# Mutating a minibinder against a Phnomibacter peptidase A2 domain protein

The target is a peptidase A2 domain-containing protein from Phnomibacter.

Target sequence: MQASTTSQHNLFWHGPLFKGEIYADELSFLSSKNNRGYEPHIPVNLLVDTGSNISGVDYSIVQKLKLPKYEAPAEVDGVGGKHSLGLYRAVLFLDIFGQKGLPLDLIAGDYSQSPYDGVIGRDVLQYCKFTFDGPANQFILEAVNF

Starting binder sequence: GAREFDLKDVEDDDGNRYDASLVIDDDTPAGDLDPSEVRDVIVAFLDDKIILRPRDARVVDGTLEIDQPRFRLRIKPQ

The predicted pose of the binder on its target:
């Protein structure tokens, strides 16, 4: 399954921001898509971030959806080296997934001062083709191996 | 406590039939599902609406086993 999209916003100032949805678990995702329409989920705007190994979302999303926390922390690779952070379970939906949801292990971070609600890391990007075209002020994200 | 569902004769798009069991923890948002909604969710699993990575599921004696923090699902061909 493959899909692609491009950005209409300024890539220098905002980065490649991709819209998605976070669901609490597979059951909530599937129930929502079976036309219940009111199952808890949160629309999010996520930065495509090749520098992060693990995708993450703002703490408020974790709290609102009451995402389950794993007992073991995850090592997170970023600016300043590796850190050990708590890991949560959720289902991510991006339109490039077609009608499918992706169960994913997420870290929580503080994005309250950011123009985005979290990041899409290499845990997702390893199955995508990502093109950043600065001169055209466009990016394309395509699902290749989903 | 946890809610448990046992379903017979769940059918996929190809007409194959399965028996399924689902255990849902009370604290999940999906905990209020009724039996007909549970059947629809299991049919959606059979219809490949969740991207299953190899580590998220296993097959034991012909039974598909999915163990997640808030639910446990078993699907077995008849």
């Amino acid at each position: 399954m493959q899909a692609s999209t491009t950005s209409q916003h300024n890539l220098f100032w905002h980065g490649p921001l991709f819209k998605g949805e976070i669901y609490a678990d597979e059951l909530s995702f599937l129930s929502s898509k079976n036309n219940r329409g009111y199952e808890p989920h949160i629309p999010v705007n996520l930065l495509v971030d090749t520098g992060s190994n693990i995708s993450g979302v703002d703490y408020s999303i974790v709290q609102k959806l009451k995402l389950p926390k794993y007992e073991a922390p995850a090592e997170v690779d970023g600016v300043g080296g590796k850190h050990s952070l708590g890991l949560y379970r959720a289902v991510l939906f991006l339109d490039i997934f077609g009608q499918k949801g992706l169960p994913l292990d997420l870290i929580a971070g503080d994005y309250s001062q950011s123009p985005y609600d979290g990041v899409i890391g290499r845990d997702v990007l390893q199955y995508c083709k990502f093109t950043f075209d600065g001169p055209a002020n466009q990016f394309i994200l395509e699902a290749v191996n989903f | 406590g946890a809610r448990e569902f046992d379903l017979k004769d769940v059918e996929d798009d190809d007409g194959n039939r399965y028996d399924a069991s689902l255990v849902i923890d009370d604290d999940t948002p999906a905990g209020d599902l009724d039996p007909s909604e549970v059947r629809d969710v299991i049919v959606a699993f059979l219809d490949d609406k969740i991207i299953l990575r190899p580590r998220d599921a296993r097959v034991v004696d012909g039974t598909l086993e999915i163990d997640q923090p808030r639910f446990r699902l078993r699907i077995k061909p008849q």

All structures and binding outcomes here come from computation, not from laboratory measurement.

## The binder's loops and helix

The first candidate carries D48K/R55K/F71S. In the starting binder, Asp48 and Arg55 form salt bridges with the target's Lys100 and Asp105, while Phe71 rests against its Glu26 and Leu27. The candidate ranks far lower, and its position on the target is uncertain. Reversing a paired charge and removing an aromatic ring could both hurt, but their effects cannot be separated. The starting binder remains the working design, the best so far and the basis for the next mutations.

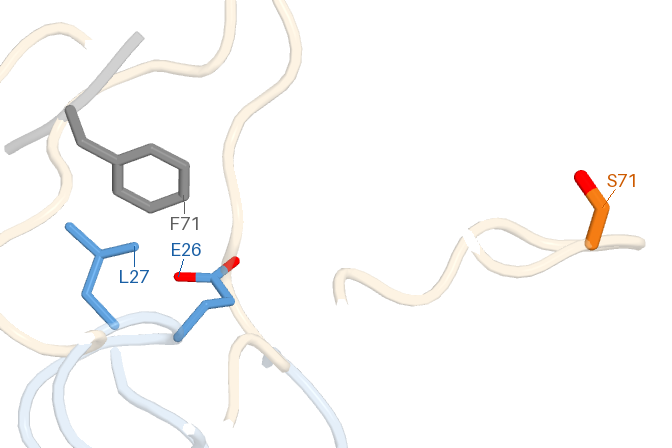
F71S overlaid on the earlier pose near Glu26 and Leu27, with the old side chain gray, the new one orange and target residues blue. These views use one predicted model apiece and draw its polar contacts as dashes; the text counts only contacts that most of the models share.

Next comes P29A/E37A/R53Q. The binder's Pro29 touches target Ala24 and Pro40, and Glu37 lies against target Arg36. Arg53 hydrogen-bonds to the backbone of target Pro103, near the like-charged Arg89. The predicted effect is strongly negative. No reliable arrangement of the complex emerges to show which mutation matters.

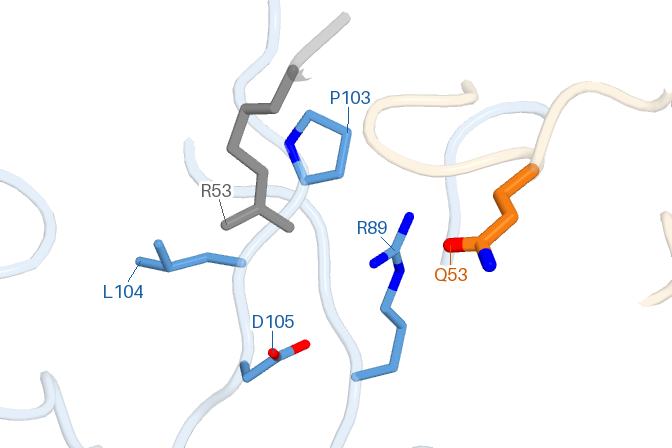
R53Q overlaid on the earlier pose, with target Arg89, Pro103 and Asp105.

E37L alone replaces the helix glutamate beside target Arg36 with a hydrophobic residue. The ranking hardly moves, and the mutation is not kept. Leu37 only grazes target Ser31, while binder Arg53 gains contact with target Pro103 and binder Pro29 leaves target Pro40. The glutamate seems to contribute little.

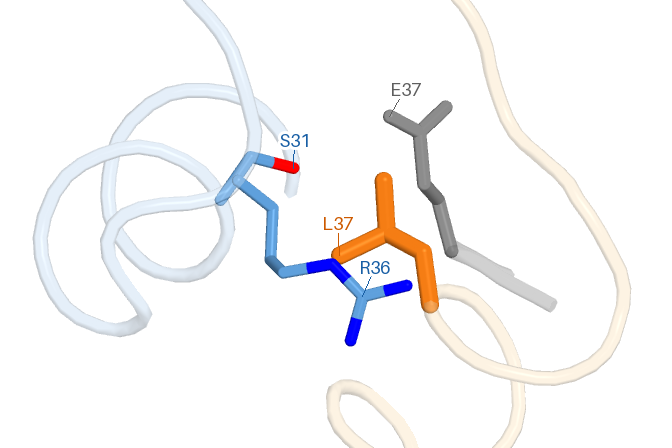
E37L with target Ser31 and Arg36.

A30L/D56E/P69I alters three binder loop residues. Ala30 touches target Leu27, Asp56 forms a salt bridge with target Arg89, and Pro69 sits against target Pro68 and Arg89. This candidate ranks lower, without a dependable pose. All three replacements are larger, so crowding is possible, as is a looser loop without the proline.

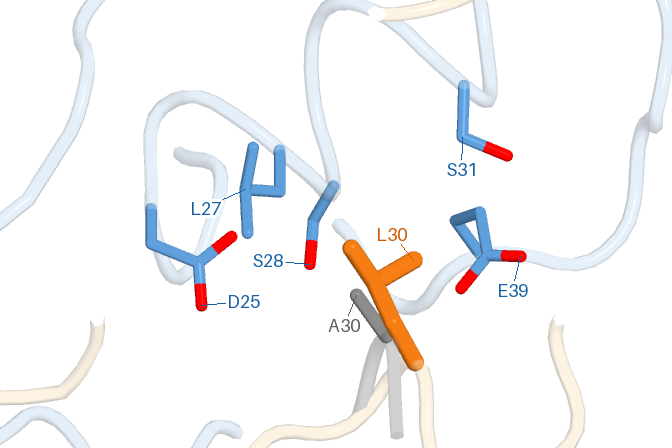
A30L with target Asp25, Leu27 and Ser31.

## Around target Arg89, Pro68 and Glu26

Q68V removes a glutamine that hydrogen-bonds from a binder strand to target Arg89. The predicted effect is large and positive, and this becomes the working design. Val68 now lies against Arg89. Elsewhere, binder Arg53 gains contact with target Pro103, and binder Asp56 comes near the like-charged target Glu26. Valine favors strands and can cover the nonpolar part of an arginine side chain, which may be worth more than an exposed hydrogen bond.

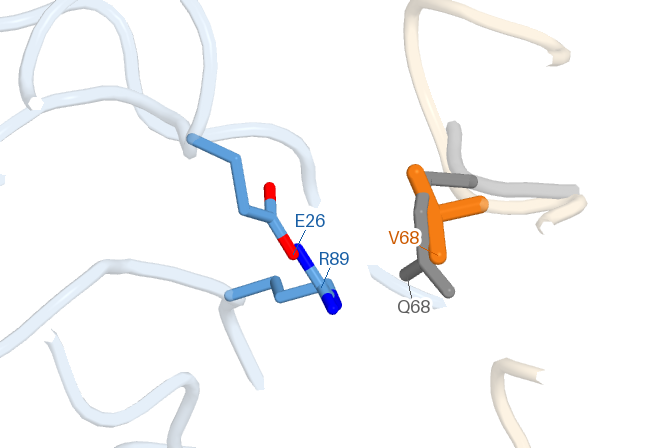
Q68V with target Glu26 and Arg89.

R70P changes a binder loop residue that leans on target Pro68. It ranks far below the working design, and the binder cannot be placed with confidence. Proline removes a long side chain and a backbone NH while restricting the backbone, any of which might disturb this loop.

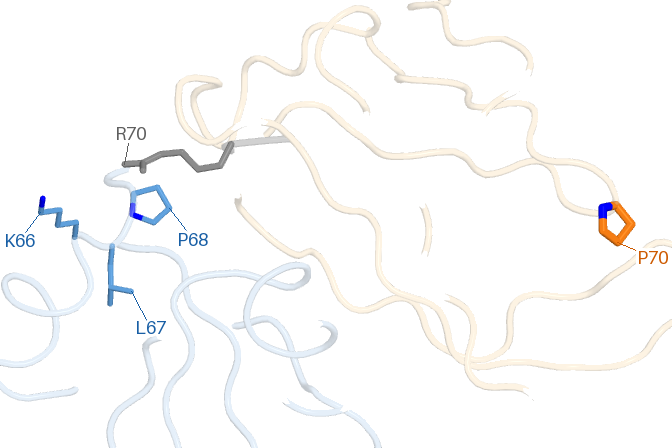
R70P overlaid on the earlier pose, with target Lys66, Leu67 and Pro68.

In F45M/R55L/F71H, both binder phenylalanines start out touching target Glu26, with Phe45 also reaching Leu30 and Phe71 reaching Leu27. Arg55 pairs with target Asp105. The result is a steep drop in rank and an unresolved pose. Leucine cannot form the salt bridge, and the other replacements may cover the target's helix less well, but no mutation is tested alone.

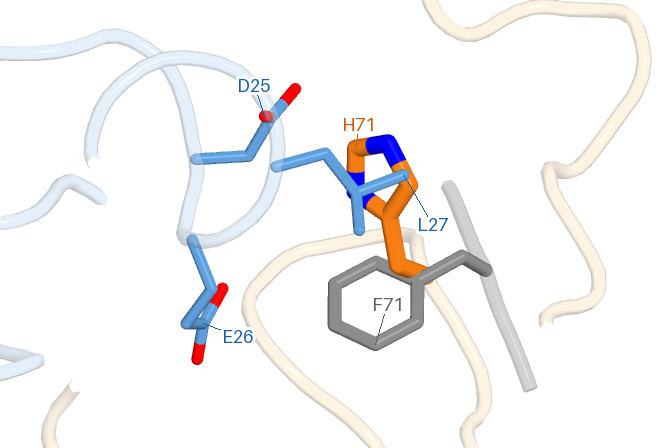
F71H overlaid on the earlier pose, with target Asp25, Glu26 and Leu27.

## Along target residues 99 to 105

R53E reverses a binder charge. In the working design, Arg53 touches target Pro103 and forms a salt bridge with Asp105, though it sits near target Arg89. The predicted effect is strongly negative. Glu53 trades these contacts for a hydrogen bond to target Tyr127, and binder Arg55 now approaches Arg89. Pairing with Asp105 probably matters more than relieving repulsion from Arg89.

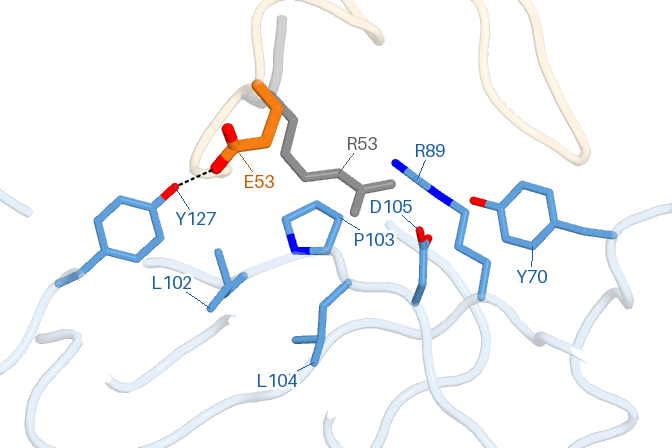
R53E with target Arg89, Pro103, Asp105 and Tyr127.

F45R/K49Y/F71N again replaces the two phenylalanines over target Glu26, Leu27 and Leu30. It also changes binder Lys49, which touches target Gln99 and shares a backbone hydrogen bond with Gly101. This candidate ranks much lower, with no trustworthy pose. Polar residues are plausibly poor partners for the target's leucines, although the tyrosine could also be responsible.

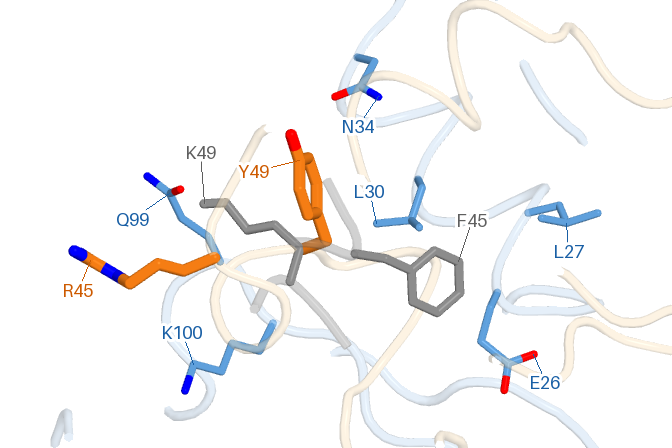
K49Y and F45R overlaid on the earlier pose, with target Glu26, Leu30, Gln99 and Lys100.

K49P changes only that lysine beside target Gln99 and Gly101. The rank falls sharply. Pro49 keeps a backbone hydrogen bond with Gly101 but exchanges Gln99 for target Leu30. Binder Asp40 gains a salt bridge with target Arg36, and binder Pro69 reaches target Tyr70. These additions apparently do not make up for losing Gln99 or reshaping the loop.

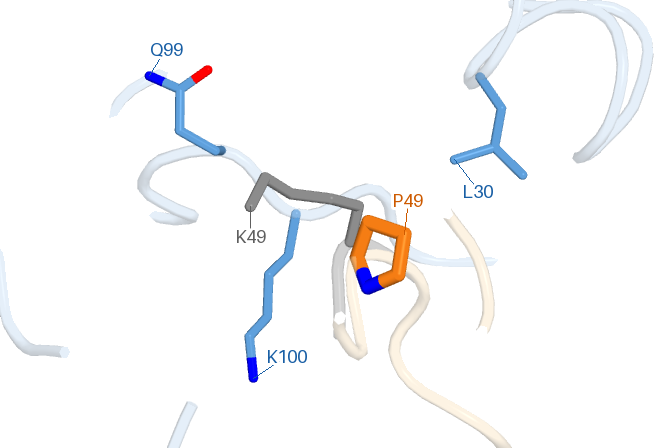
K49P with target Leu30, Gln99 and Lys100.

## Across target residues 25 to 36

E37L returns, this time alongside Val68, in a model where binder Glu37 has no steady target contact. Again the predicted effect is neutral, and the mutation is left behind. Leu37 rests on target Arg36 and binder Pro29 reaches target Lys66, but binder Thr28 loses its hydrogen bond to target Asp25. Gains and losses may simply cancel.

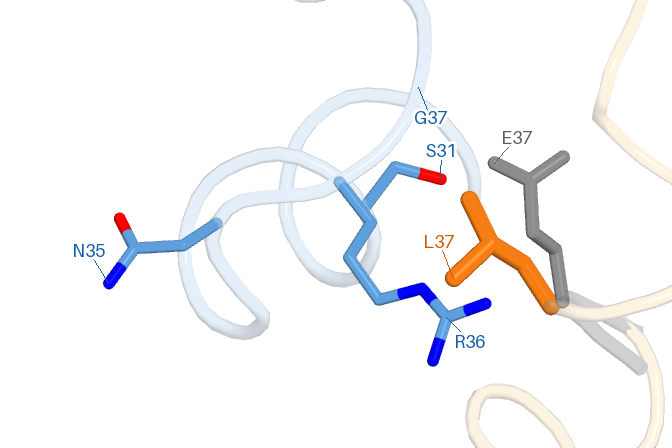
E37L with target Ser31, Asn35 and Arg36.

A44E replaces a small binder helix residue that sits against target Leu30. It ranks far lower, and the binding arrangement becomes uncertain. A likely reason is that glutamate forces both bulk and charge into a close hydrophobic contact.

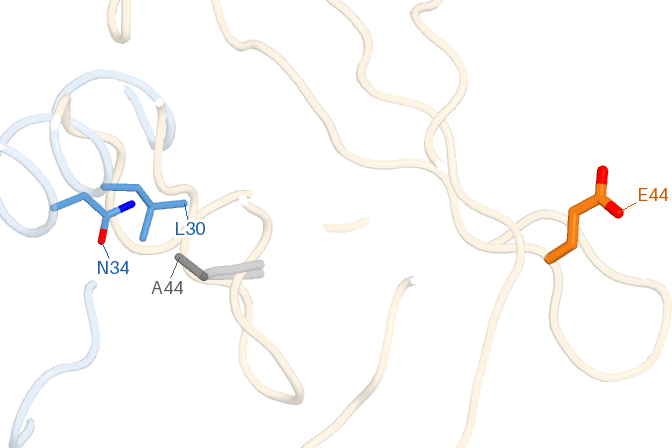
A44E overlaid on the earlier pose, with target Leu30 and Asn34.

T28H changes the binder loop threonine that hydrogen-bonds to target Asp25. The candidate ranks higher and takes over as the working design. His28 keeps the hydrogen bond and also lies against target Asp25 and Leu27, while binder Phe71 gains contact with that same aspartate. The ring seems to suit this mixed surface by offering both a polar nitrogen and a flat face.

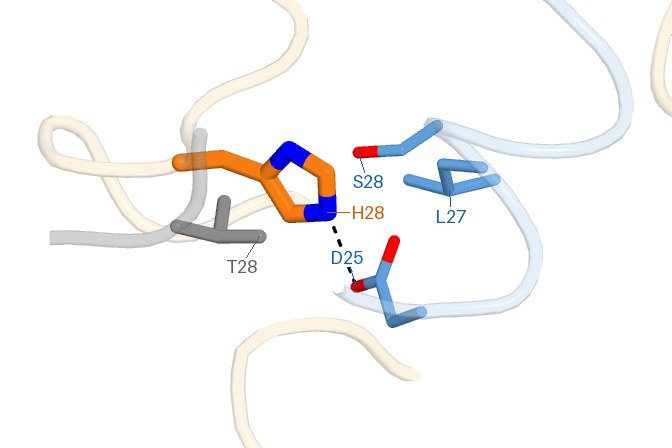
T28H with target Asp25, Leu27 and Ser28.

E37Q removes the charge from binder Glu37, which in the current model touches target Arg36 and forms a salt bridge with it. The ranking is essentially unchanged, so the working design stands. Gln37 makes no persistent target contact. As with leucine here, the result suggests that the salt bridge is dispensable.

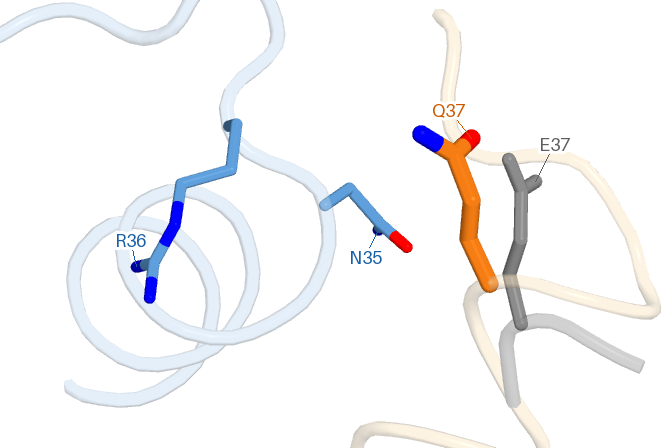
E37Q with target Asn35 and Arg36.

## The binder's 49–53 loop and neighboring helix

K49L replaces the binder lysine, here touching and hydrogen-bonding to target Gln99 while its backbone pairs with Gly101. The predicted effect is negative. Leu49 turns to target Glu26 and Leu30, and binder Asp48 takes over the Gly101 bond. Binder Ala30 and Phe45 gain contact with target Leu27, but Ile50 loses target Glu26 and Phe29, and Val41 loses target Leu30. The loop appears to slip out of register. Like proline, leucine abandons Gln99 for Leu30, suggesting that lysine helps keep the loop aligned.

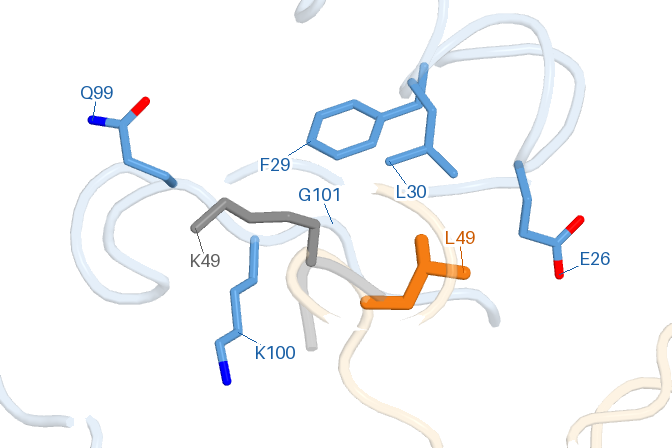
K49L with target Glu26, Leu30, Gln99 and Gly101.

R53L puts a hydrophobic residue in place of the binder arginine that touches target Pro103, pairs with Asp105 and lies near Arg89. It ranks far lower. Leu53 retains only the Pro103 contact, while binder Asp48, Lys49 and Ile51 gain contacts with target Lys100, Leu30 and Gly101, respectively. Leucine and glutamate both give up the Asp105 salt bridge, which points to that pairing as the important feature.

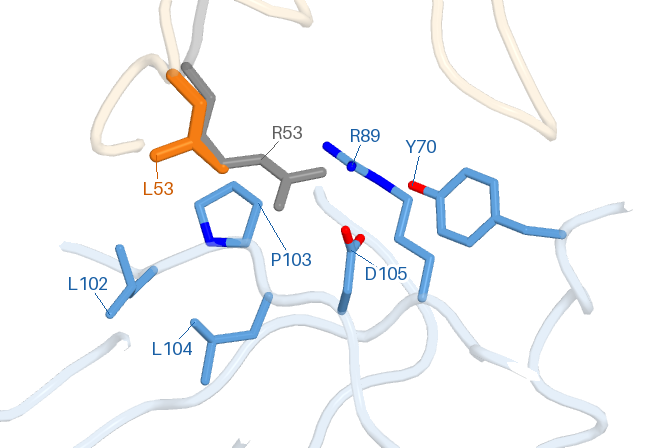
R53L with target Arg89, Pro103 and Asp105.

D25A/E37Q/V41I combines a loop mutation with two in the helix. The binder's own Asp25 has no steady target contact, Glu37 pairs with target Arg36, and Val41 touches target Leu30. The predicted effect is positive, and all three mutations are kept. Ile41 spans target Leu27 and Leu30, Gln37 touches Arg36 and hydrogen-bonds to its backbone, and Ala25 still makes no steady contact. Binder Arg53 also reaches target Leu104. Fuller coverage of the leucines is a plausible explanation, since E37Q alone was neutral, but neither V41I nor D25A is tested separately.

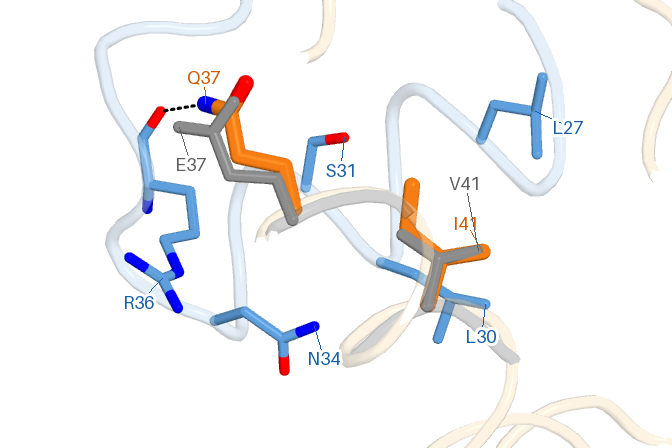
V41I and E37Q with target Leu27, Leu30 and Arg36.

## The whole interface

The best design overall carries D25A/T28H/E37Q/V41I/Q68V. It ranks far above the starting binder, and its interface is predicted with confidence.

Final binder sequence: GAREFDLKDVEDDDGNRYDASLVIADDHPAGDLDPSQVRDIIVAFLDDKIILRPRDARVVDGTLEIDVPRFRLRIKPQ

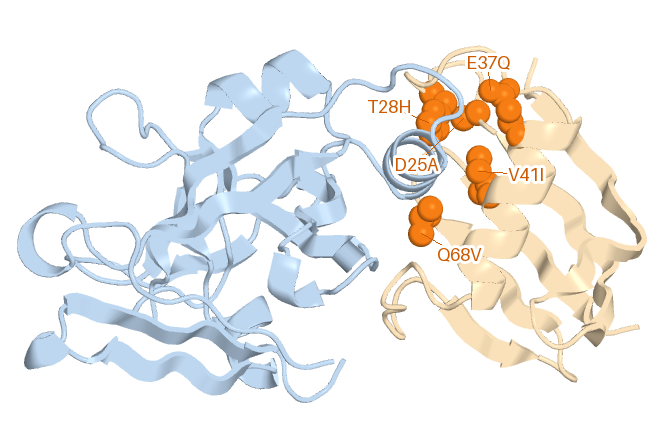
The final complex, with the target pale blue, the binder pale orange and the mutated side chains as orange spheres.

The predictions favor hydrophobic coverage of the target's helix around Leu27 and Leu30. Binder Leu22, Ile24, Ile41, Ala44, Phe45, Ile50 and Phe71 provide it, with a small residue preferred to glutamate at position 44. Both phenylalanines are worth retaining, though they were only replaced in combinations. Beside this patch, binder His28 suits the target by hydrogen-bonding to Asp25 while touching Leu27.

Along target residues 99 to 105, the models favor backbone pairing of binder Lys49 and Ile51 with Gly101, a long polar side chain at binder position 49 for Gln99, and a positive one at 53 for Asp105, which binder Arg55 also engages. At target Arg89, they prefer a compact, nonpolar valine at binder position 68 to glutamine, with binder Asp56 supplying the opposite charge. Binder Pro69 and Arg70 cover target Pro68, while position 37, beside target Arg36, tolerates varied side chains.

The predictions argue against proline at binder positions 49 and 70, leucine at 49, a bulky charged residue at 44, and trading Arg53 for an acidic or hydrophobic residue. Added contacts are favored when they preserve this arrangement, and they tend not to help when they displace it.